# Nanobody mutations at the RelE interface

The target was the addiction module toxin RelE from the TACK group.

Target sequence: MSYRLETTRKFEKGFRKLASDLKRRVDKEVRLLETQPYSGKRLRGEFEGSFSLRLGDYRVIYWVDEFAKRIILLTVAHRRRVYE

Starting nanobody, numbered sequentially along the chain: QVQLQESGGGLVQAGGSLRLSCAASGSIFIAPKMGWYRQAPGKEREFVAGILYSGRTTYADSVKGRFTISRDNAKNTVYLQMNSLKPEDTAVYYCAVMVIEYDPSAGQFEGLYDYWGQGTQVTVSS

Folding the sequences together gives this model.
Amino acid sequence: MSYRLETTRKFEKGFRKLASDLKRRVDKEVRLLETQPYSGKRLRGEFEGSFSLRLGDYRVIYWVDEFAKRIILLTVAHRRRVYE
Amino acid sequence: QVQLQESGGGLVQAGGSLRLSCAASGSIFIAPKMGWYRQAPGKEREFVAGILYSGRTTYADSVKGRFTISRDNAKNTVYLQMNSLKPEDTAVYYCAVMVIEYDPSAGQFEGLYDYWGQGTQVTVSS
């Protein structure tokens, strides 16, 4: 079962700021979500349907749209700033 | 662009009821969470009630059994039914919504953003 990845403008802004090696890691790790959409950490309570993928000190926040079988990449940022 | 329209506040005697409404409009794909906070004079803003897109609810202990939060997903509107009101419930009540925005003209998602209403005064007289 495969899910489609969709980006957001906010994710793209965060992604462009990353160092090149981190961009490659993020790209590789988010592509795994296409077949493993629930591998990230489920965010509690307020963010039902949202998950966090950990990459060192950085986090990717994403939403699983189960109805349309897609992953919406919401943001990528340093863990201290990801919820700003 | 998302706009919030709050309504339903006012003055009521202790034991009375009020129903707050907050309608979100604009570039909304989905509102994963909607809720209410309140701030009494000289106090910090505090959580009152929240409701997820699924309908799951959470309440502050001080309002459990007296307040009921609900939402209409088709209208992106959240409601707070406040019963058995006490003078201690007097505060400015703020609607808060979390929205995933979509821009249909660009065919692209904007991101996840939080929006706050301007607040509505609830005053409970003894």
């Amino acid at each position: 079962m495969s899910y489609r990845l969709e980006t957001t403008r906010k994710f793209e802004k965060g992604f462009r700021k990353l160092a090149s090696d981190l961009k490659r890691r993020v790209d590789k790790e988010v592509r795994l979500l296409e077949t493993q959409p629930y591998s990230g950490k489920r965010l509690r309570g307020e963010f039902e349907g949202s998950f966090s993928l950990r990459l060192g000190d950085y986090r990717v926040i994403y939403w699983v749209d189960e109805f349309a079988k897609r992953i919406i990449l919401l943001t990528v940022a340093h863990r201290r700033r990801v919820y700003e | 662009q998302v706009q919030l329209q709050e309504s339903g506040g006012g003055l009521v005697q202790a034991g009375g009821s009020l129903r707050l409404s907050c309608a979100a409009s604009g570039s909304i794909f989905i509102a994963p969470k909607m809720g209410w906070y309140r701030q009494a004079p000289g106090k910090e803003r505090e959580f009152v009630a929240g409701i997820l897109y699924s309908g799951r609810t959470t309440y502050a202990d001080s309002v459990k059994g007296r307040f009921t939060i609900s939402r209409d997903n088709a209208k992106n509107t959240v409601y707070l039914q406040m019963n058995s009101l006490k003078p201690e419930d007097t505060a400015v009540y703020y609607c808060a919504v979390m929205v995933i925005e979509y821009d249909p003209s660009a065919g692209q998602f904007e991101g996840l953003y939080d929006y706050w209403g301007q607040g509505t005064q609830v005053t409970v007289s003894s």

All structures and outcomes here were predicted computationally, and none was tested by experiment.

## Design 1: Gln108Ser + Phe109Asn + Tyr113Glu

In the binder's CDR3, Gln108 hydrogen-bonded to target Arg9 and Glu12, Phe109 lay against target Glu6, Thr8, Arg70 and Ile72, and Tyr113 touched target Lys10. Predicted affinity decreased sharply from the start. Asn109 kept a backbone hydrogen bond with target Arg9 but packed only against Thr8, while Ser108 and Glu113 made little or no contact. Lost packing probably contributed.

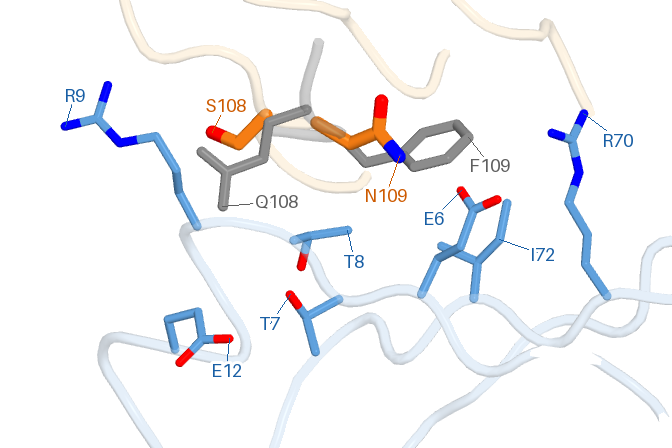
Phe109Asn + Gln108Ser, with old side chains in gray, new ones in orange, and target residues including Thr8, Arg9, Glu12 and Ile72 in blue. Each close-up shows one of several predicted models, with close polar atoms joined by dashes; only those that persist from model to model count as bonds in the text.

## Design 2: Met98Arg + Phe109Tyr

In the starting CDR3, Met98 rested on target Phe47, and Phe109 covered the strand surface around target Ile72. Predicted binding was about the same, and neither mutation was kept. Arg98 retained the Phe47 contact and hydrogen-bonded to the backbone of target Glu46, while Tyr109 no longer packed against target Glu6 or Arg70. Gains and losses may have canceled.

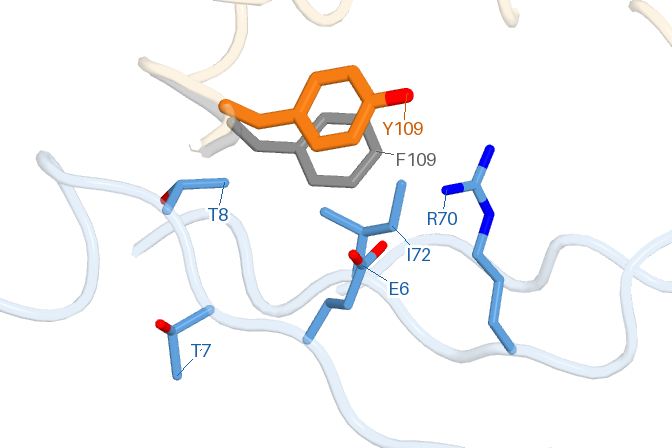
Phe109Tyr beside target Glu6, Thr8, Arg70 and Ile72.

## Design 3: Ile28Thr + Pro32Val + Phe109Tyr

In CDR1, Ile28 had no lasting target contact and Pro32 touched target Trp63. Binder Phe109 lay against target Glu6, Thr8, Arg70 and Ile72. This was a better predicted binder than the start and became the best design so far.

Val32 reached target Gly49 as well as Trp63, Tyr109 hydrogen-bonded to target Arg70, and Thr28 still had no steady partner. Binder Tyr53 also gained contact with Trp63. Fuller packing around that large aromatic residue may have helped, though no mutation was tested alone.

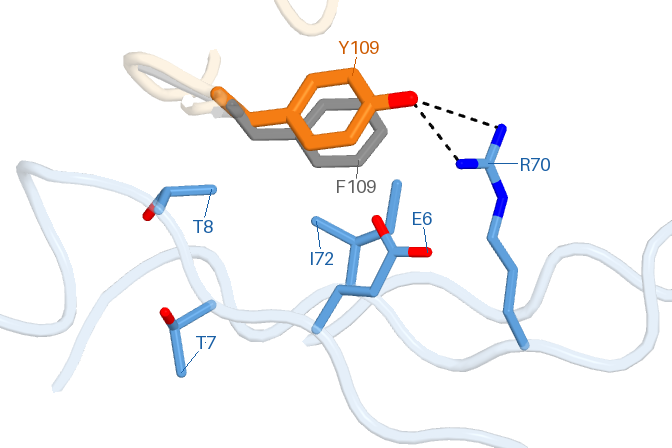
Phe109Tyr among target Glu6, Thr8, Arg70 and Ile72.

## Design 4: Tyr53Phe + Glu110Ile + Gly111Pro

In design 3, CDR2 Tyr53 touched target Trp63 and Phe67. In CDR3, Glu110 formed a salt bridge with target Arg9 and a backbone hydrogen bond with target Lys10, which Gly111 grazed. Predicted binding was much weaker. The nanobody could not be placed reliably, so contacts offered no explanation, though proline may have distorted the backbone pairing.

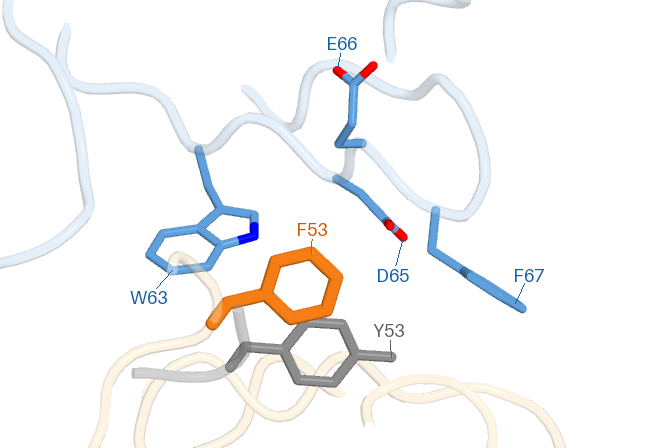
Tyr53Phe near target Trp63, Asp65 and Phe67.

## Design 5: Ile30Trp + Gln108Asn + Leu112Val

CDR1 Ile30 sat against target Trp63. In CDR3, Gln108 contacted target Thr8, Arg9 and Glu12, and Leu112 met target Phe47. The combination was predicted to diminish binding greatly. No dependable arrangement emerged, leaving crowding by tryptophan and the shorter reach of the other two residues as guesses.

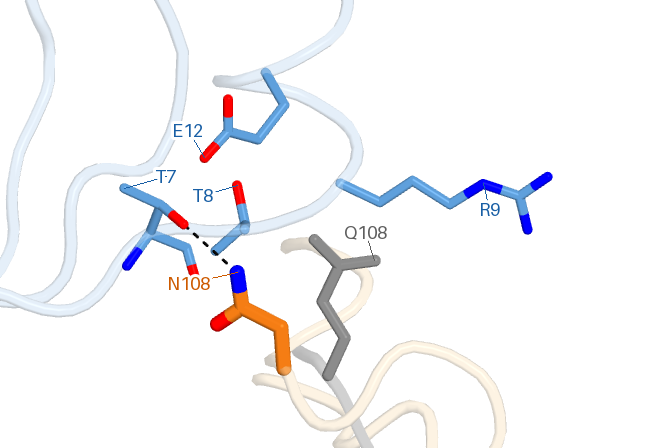
Gln108Asn with target Thr8, Arg9 and Glu12.

## Design 6: Ile30Thr + Thr58Gly + Glu110Gly

Binder Ile30 touched target Trp63, CDR2 Thr58 brushed target Glu48, and Glu110 paired with target Arg9 and Lys10. Predicted affinity decreased steeply relative to design 3. Thr30 still met Trp63, but Gly58 lost contact and Gly110 lost both the salt bridge and the backbone bond. The flexible glycines may have loosened the loops.

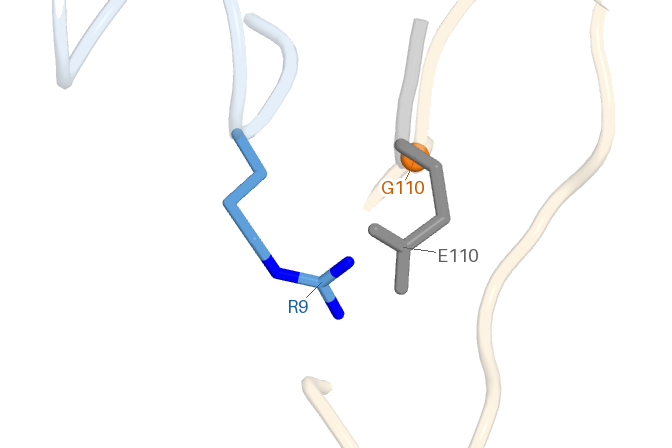
Glu110Gly next to target Arg9.

## Design 7: Tyr53Thr + Arg56Ser + Leu112Phe

Binder Tyr53 lay on target Trp63 and Phe67, and Leu112 on target Phe47, while CDR2 Arg56 had no regular partner. The result was a far poorer predicted binder. Its position was too uncertain to interpret, although removing one ring and adding another could have spoiled the fit at both aromatic patches.

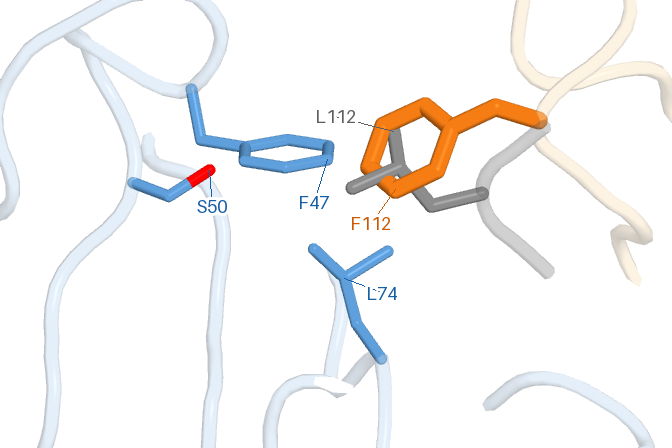
Leu112Phe beside target Phe47, Ser50 and Leu74.

## Design 8: Thr58Arg + Glu110Gln

Binder Thr58 only just reached target Glu48, and Glu110 was salt-bridged to target Arg9. Predicted affinity was essentially unchanged, so design 3 remained the best design so far. Arg58 formed a salt bridge with Glu48, while Gln110 lay along Arg9 and kept the backbone bond to target Lys10. Either the new charge pair offset the lost one, or neither mattered much.

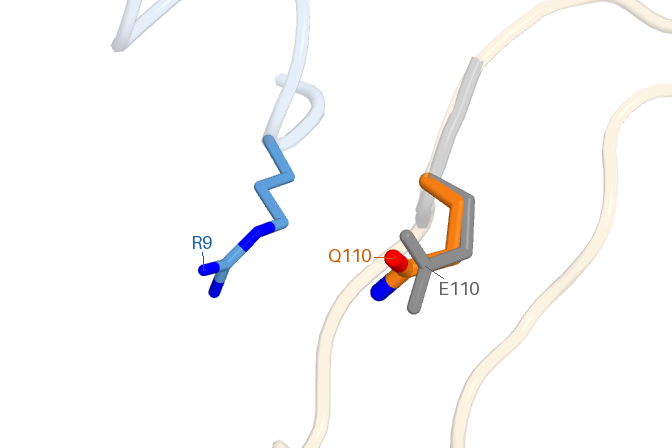
Glu110Gln alongside target Arg9.

## Design 9: Tyr53Trp + Tyr109Arg + Tyr113Pro

Binder Tyr53 contacted target Trp63 and Phe67, Tyr109 engaged target Thr8, Arg9, Arg70 and Ile72, and Tyr113 by now had no stable contact. These mutations were predicted to destabilize the complex severely. The modelled geometry was unreliable, but arginine may have been repelled by the target's arginines, and proline may have bent CDR3.

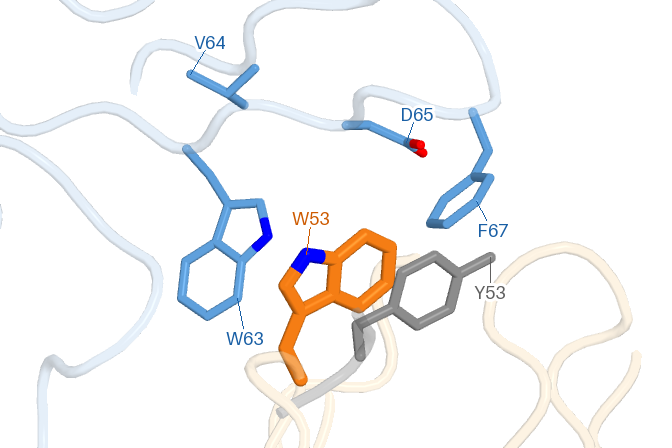
Tyr53Trp with target Trp63, Asp65 and Phe67.

## Design 10: Thr58Tyr + Gln108Asp + Asp114Asn

Binder Thr58 grazed target Glu48, Gln108 hydrogen-bonded to target Glu12, and CDR3 Asp114 sat near the similarly charged target Glu46. Predicted binding was far weaker. Tyr58 packed against Glu48 and Asn114 removed one like-charge pair, but Asp108 created another with Glu12. Trading a hydrogen bond for repulsion was a plausible cause.

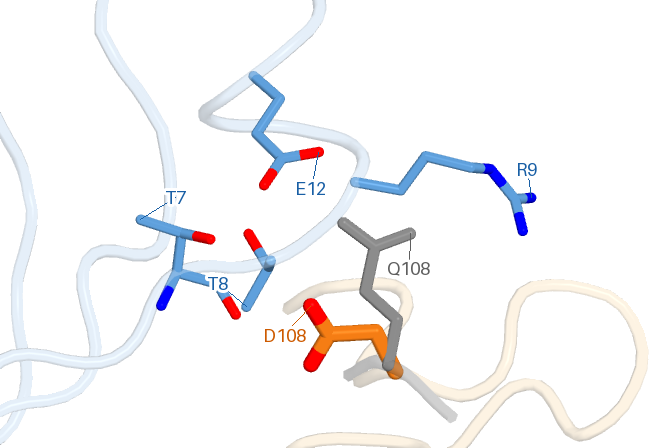
Gln108Asp near target Thr8, Arg9 and Glu12.

## Design 11: Leu52Arg + Tyr53Asn + Tyr113Phe

In CDR2, Leu52 rested on target Glu48 and Gly49, and Tyr53 on target Trp63 and Phe67. Binder Tyr113 had no steady partner. A large decrease in predicted affinity followed. Arg52 made a salt bridge with Glu48, but Asn53 touched only Trp63, and binder Val32 and Met98 lost target Gly49 and Phe47, respectively. The charge pair apparently could not replace that packing.

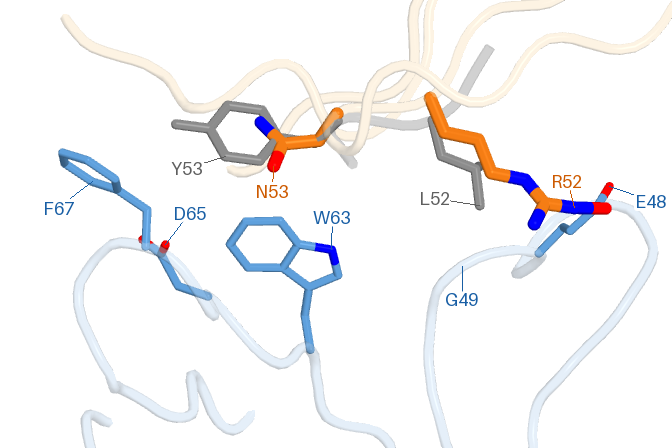
Leu52Arg + Tyr53Asn with target Glu48, Gly49, Trp63 and Phe67.

## Design 12: Lys33Ala + Gln108Pro + Leu112Ile

CDR1 Lys33 hydrogen-bonded to the backbone of target Gly45, binder Gln108 bonded to target Glu12, and Leu112 touched target Phe47. The changes were predicted to diminish binding drastically. No trustworthy placement was found, but neither alanine nor proline can make side-chain hydrogen bonds, which may have contributed.

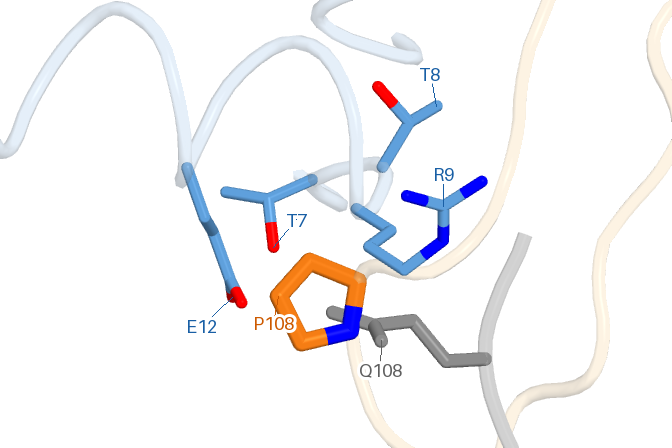
Gln108Pro, overlaid on the earlier design's pose, with target Thr8, Arg9 and Glu12.

## Design 13: Tyr109Ser + Gly111Lys

Binder Tyr109 covered target Thr8 and Ile72 and bonded to target Arg9 and Arg70, while Gly111 skimmed target Thr8 and Lys10. This was a much poorer predicted binder than design 3. Its contacts could not be resolved. Losing the ring, or putting a long positive side chain beside Lys10, could have been responsible.

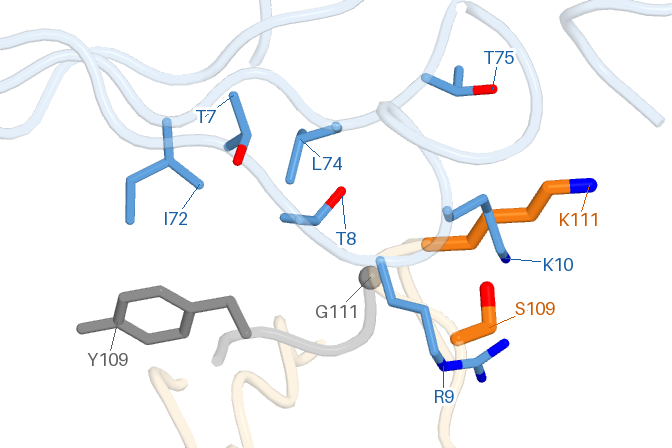
Tyr109Ser + Gly111Lys, superimposed on the earlier design's pose, with target Thr8, Arg9, Lys10 and Ile72.

## Design 14: Lys33Leu + Tyr113His

Binder Lys33 donated a hydrogen bond to the backbone of target Gly45, whereas Tyr113 lacked a consistent contact. Predicted affinity decreased greatly. Leu33 merely brushed target Glu48, His113 found no partner, and packing was lost elsewhere, including between binder Tyr109 and target Ile72. A nonpolar residue probably suited the acidic target loop less than lysine did.

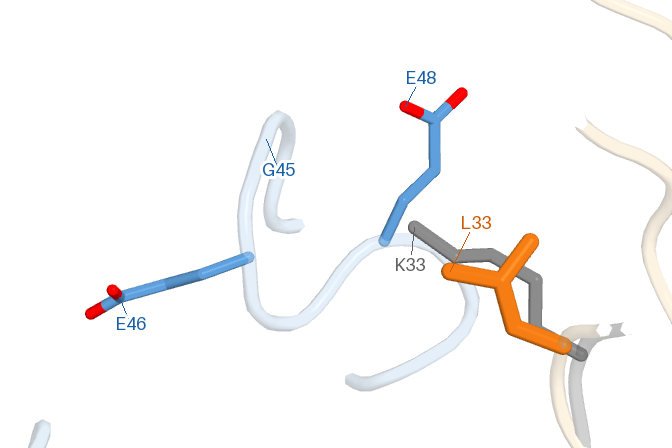
Lys33Leu beside target Gly45, Glu46 and Glu48.

## Design 15: Tyr53Met + Tyr113Val

Of these two binder tyrosines, only Tyr53 had steady contacts, with target Trp63 and Phe67. The pair was predicted to destabilize the complex strongly. Met53 hardly reached Trp63, Val113 stayed unengaged, and CDR1 lost contacts at Ile30, Val32 and Lys33. Tyr53 may have helped seat the neighboring loop, though an indirect role for Tyr113 was also possible.

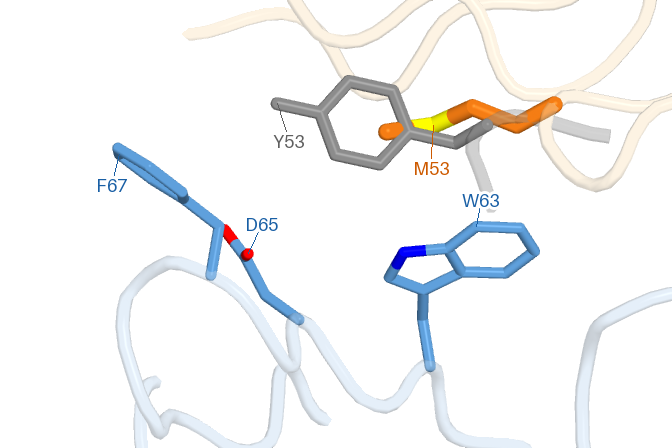
Tyr53Met next to target Trp63, Asp65 and Phe67.

## Design 16: Lys33Arg + Tyr109Glu + Glu110Thr

Binder Lys33 bonded to target Gly45, Tyr109 lay over target Thr8 and Ile72, and Glu110 paired with target Arg9 and Lys10. Predicted binding was much weaker, and design 3 was retained. The complex had no well-defined arrangement, but a carboxylate was probably a poor substitute for a ring over hydrophobic Ile72.

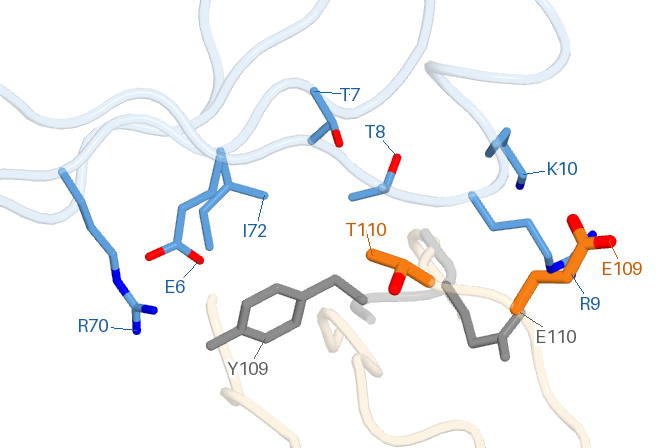
Tyr109Glu + Glu110Thr, placed on the earlier design's pose, with target Thr8, Arg9, Arg70 and Ile72.

## Design 17: Glu110Asp + Asp114Ser

Binder Glu110 held a salt bridge to target Arg9 and a backbone bond to target Lys10, while Asp114 lay close to the acidic target Glu46. Predicted affinity increased over design 3, making this the best design so far.

Asp110 kept both interactions and also packed against Arg9, while neutral Ser114 only grazed Glu46. A closer fit, reduced repulsion or both may explain the gain. Binder Tyr109 lost its hydrogen bond to target Arg70, suggesting that this bond was dispensable.

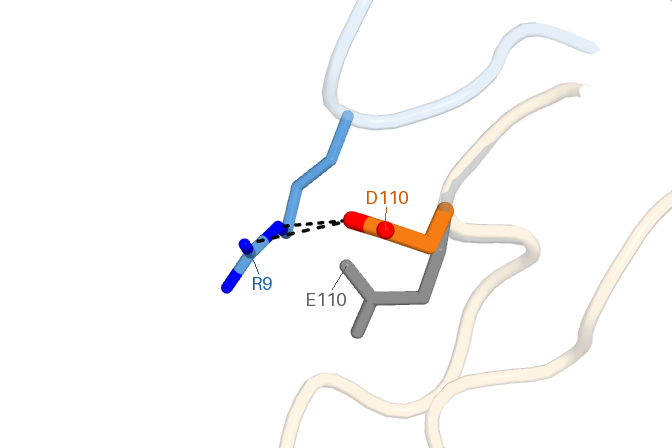
Glu110Asp beside target Arg9.

## Design 18: Ile100Leu + Tyr109Ala + Asp110Val

In the CDR3 of design 17, Ile100 touched target Trp63, Ile72 and Leu74, Tyr109 covered target Thr8 and Ile72, and Asp110 was salt-bridged to target Arg9. The mutations were predicted to diminish binding sharply and were not kept. Leu100 lost Leu74, Ala109 lost Ile72, and Val110 lost the salt bridge. Backbone bonds to target Arg9 and Lys10 survived, so they were apparently insufficient without the side-chain contacts.

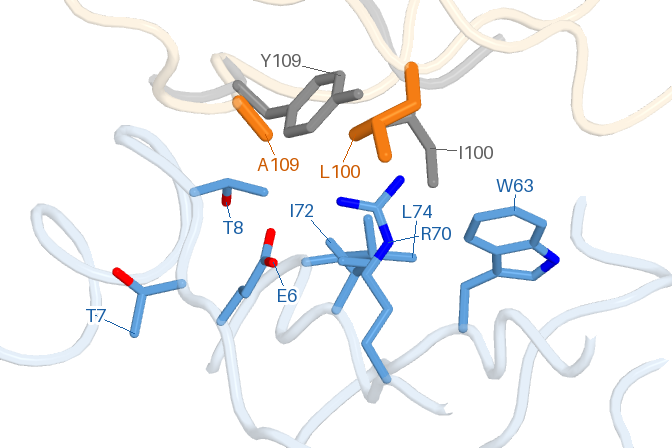
Tyr109Ala + Ile100Leu with target Thr8, Trp63, Ile72 and Leu74.

## Final design: Ile28Thr + Pro32Val + Phe109Tyr + Glu110Asp + Asp114Ser

Design 17, which carried forward the mutations of design 3, was the best overall. It was a far better predicted binder than the starting nanobody, and its interface was modelled with confidence.

Final sequence: QVQLQESGGGLVQAGGSLRLSCAASGSTFIAVKMGWYRQAPGKEREFVAGILYSGRTTYADSVKGRFTISRDNAKNTVYLQMNSLKPEDTAVYYCAVMVIEYDPSAGQYDGLYSYWGQGTQVTVSS

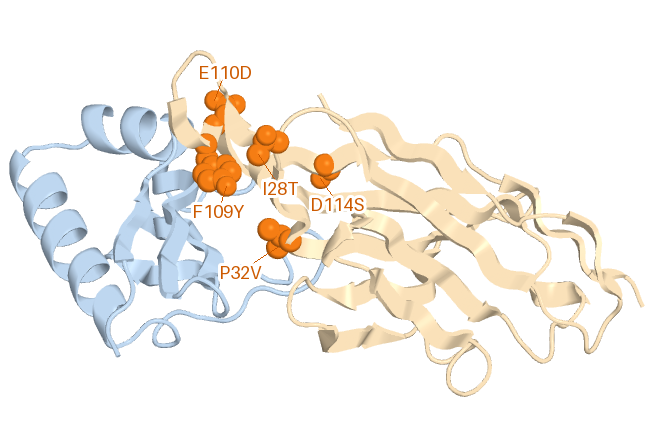
The whole final complex, with the target in pale blue, the binder in pale orange and side chains that differ from the start as orange spheres.

## What the predictions favored against RelE

The predictions favored a CDR3 whose backbone paired with target Arg9 and Lys10, supported by an aromatic residue at binder position 109 over target Thr8 and Ile72. Beside it, Gln108 and an acidic residue at 110 suited Arg9, although glutamine at 110 was tolerated together with Thr58Arg.

The target's hydrophobic surface was best served by aliphatic and aromatic side chains. Binder Ile30, Val32, Tyr53 and Ile100 gathered around target Trp63, and binder Leu112 covered target Phe47 and Leu74. At the acidic target loop, the favored arrangement had binder Lys33 bonding to Gly45 and Glu48, Leu52 packing alongside, and a neutral residue at binder position 114.

The predictions disfavored designs that removed the ring at binder position 109, put a negative charge near target Glu12, introduced proline into CDR3, or replaced binder Lys33, Tyr53, Gln108 or Leu112. Every design replacing binder Tyr113 was also a much poorer predicted binder, despite that residue's scant contact. Because mutations always came in groups, these preferences are inferences from combinations.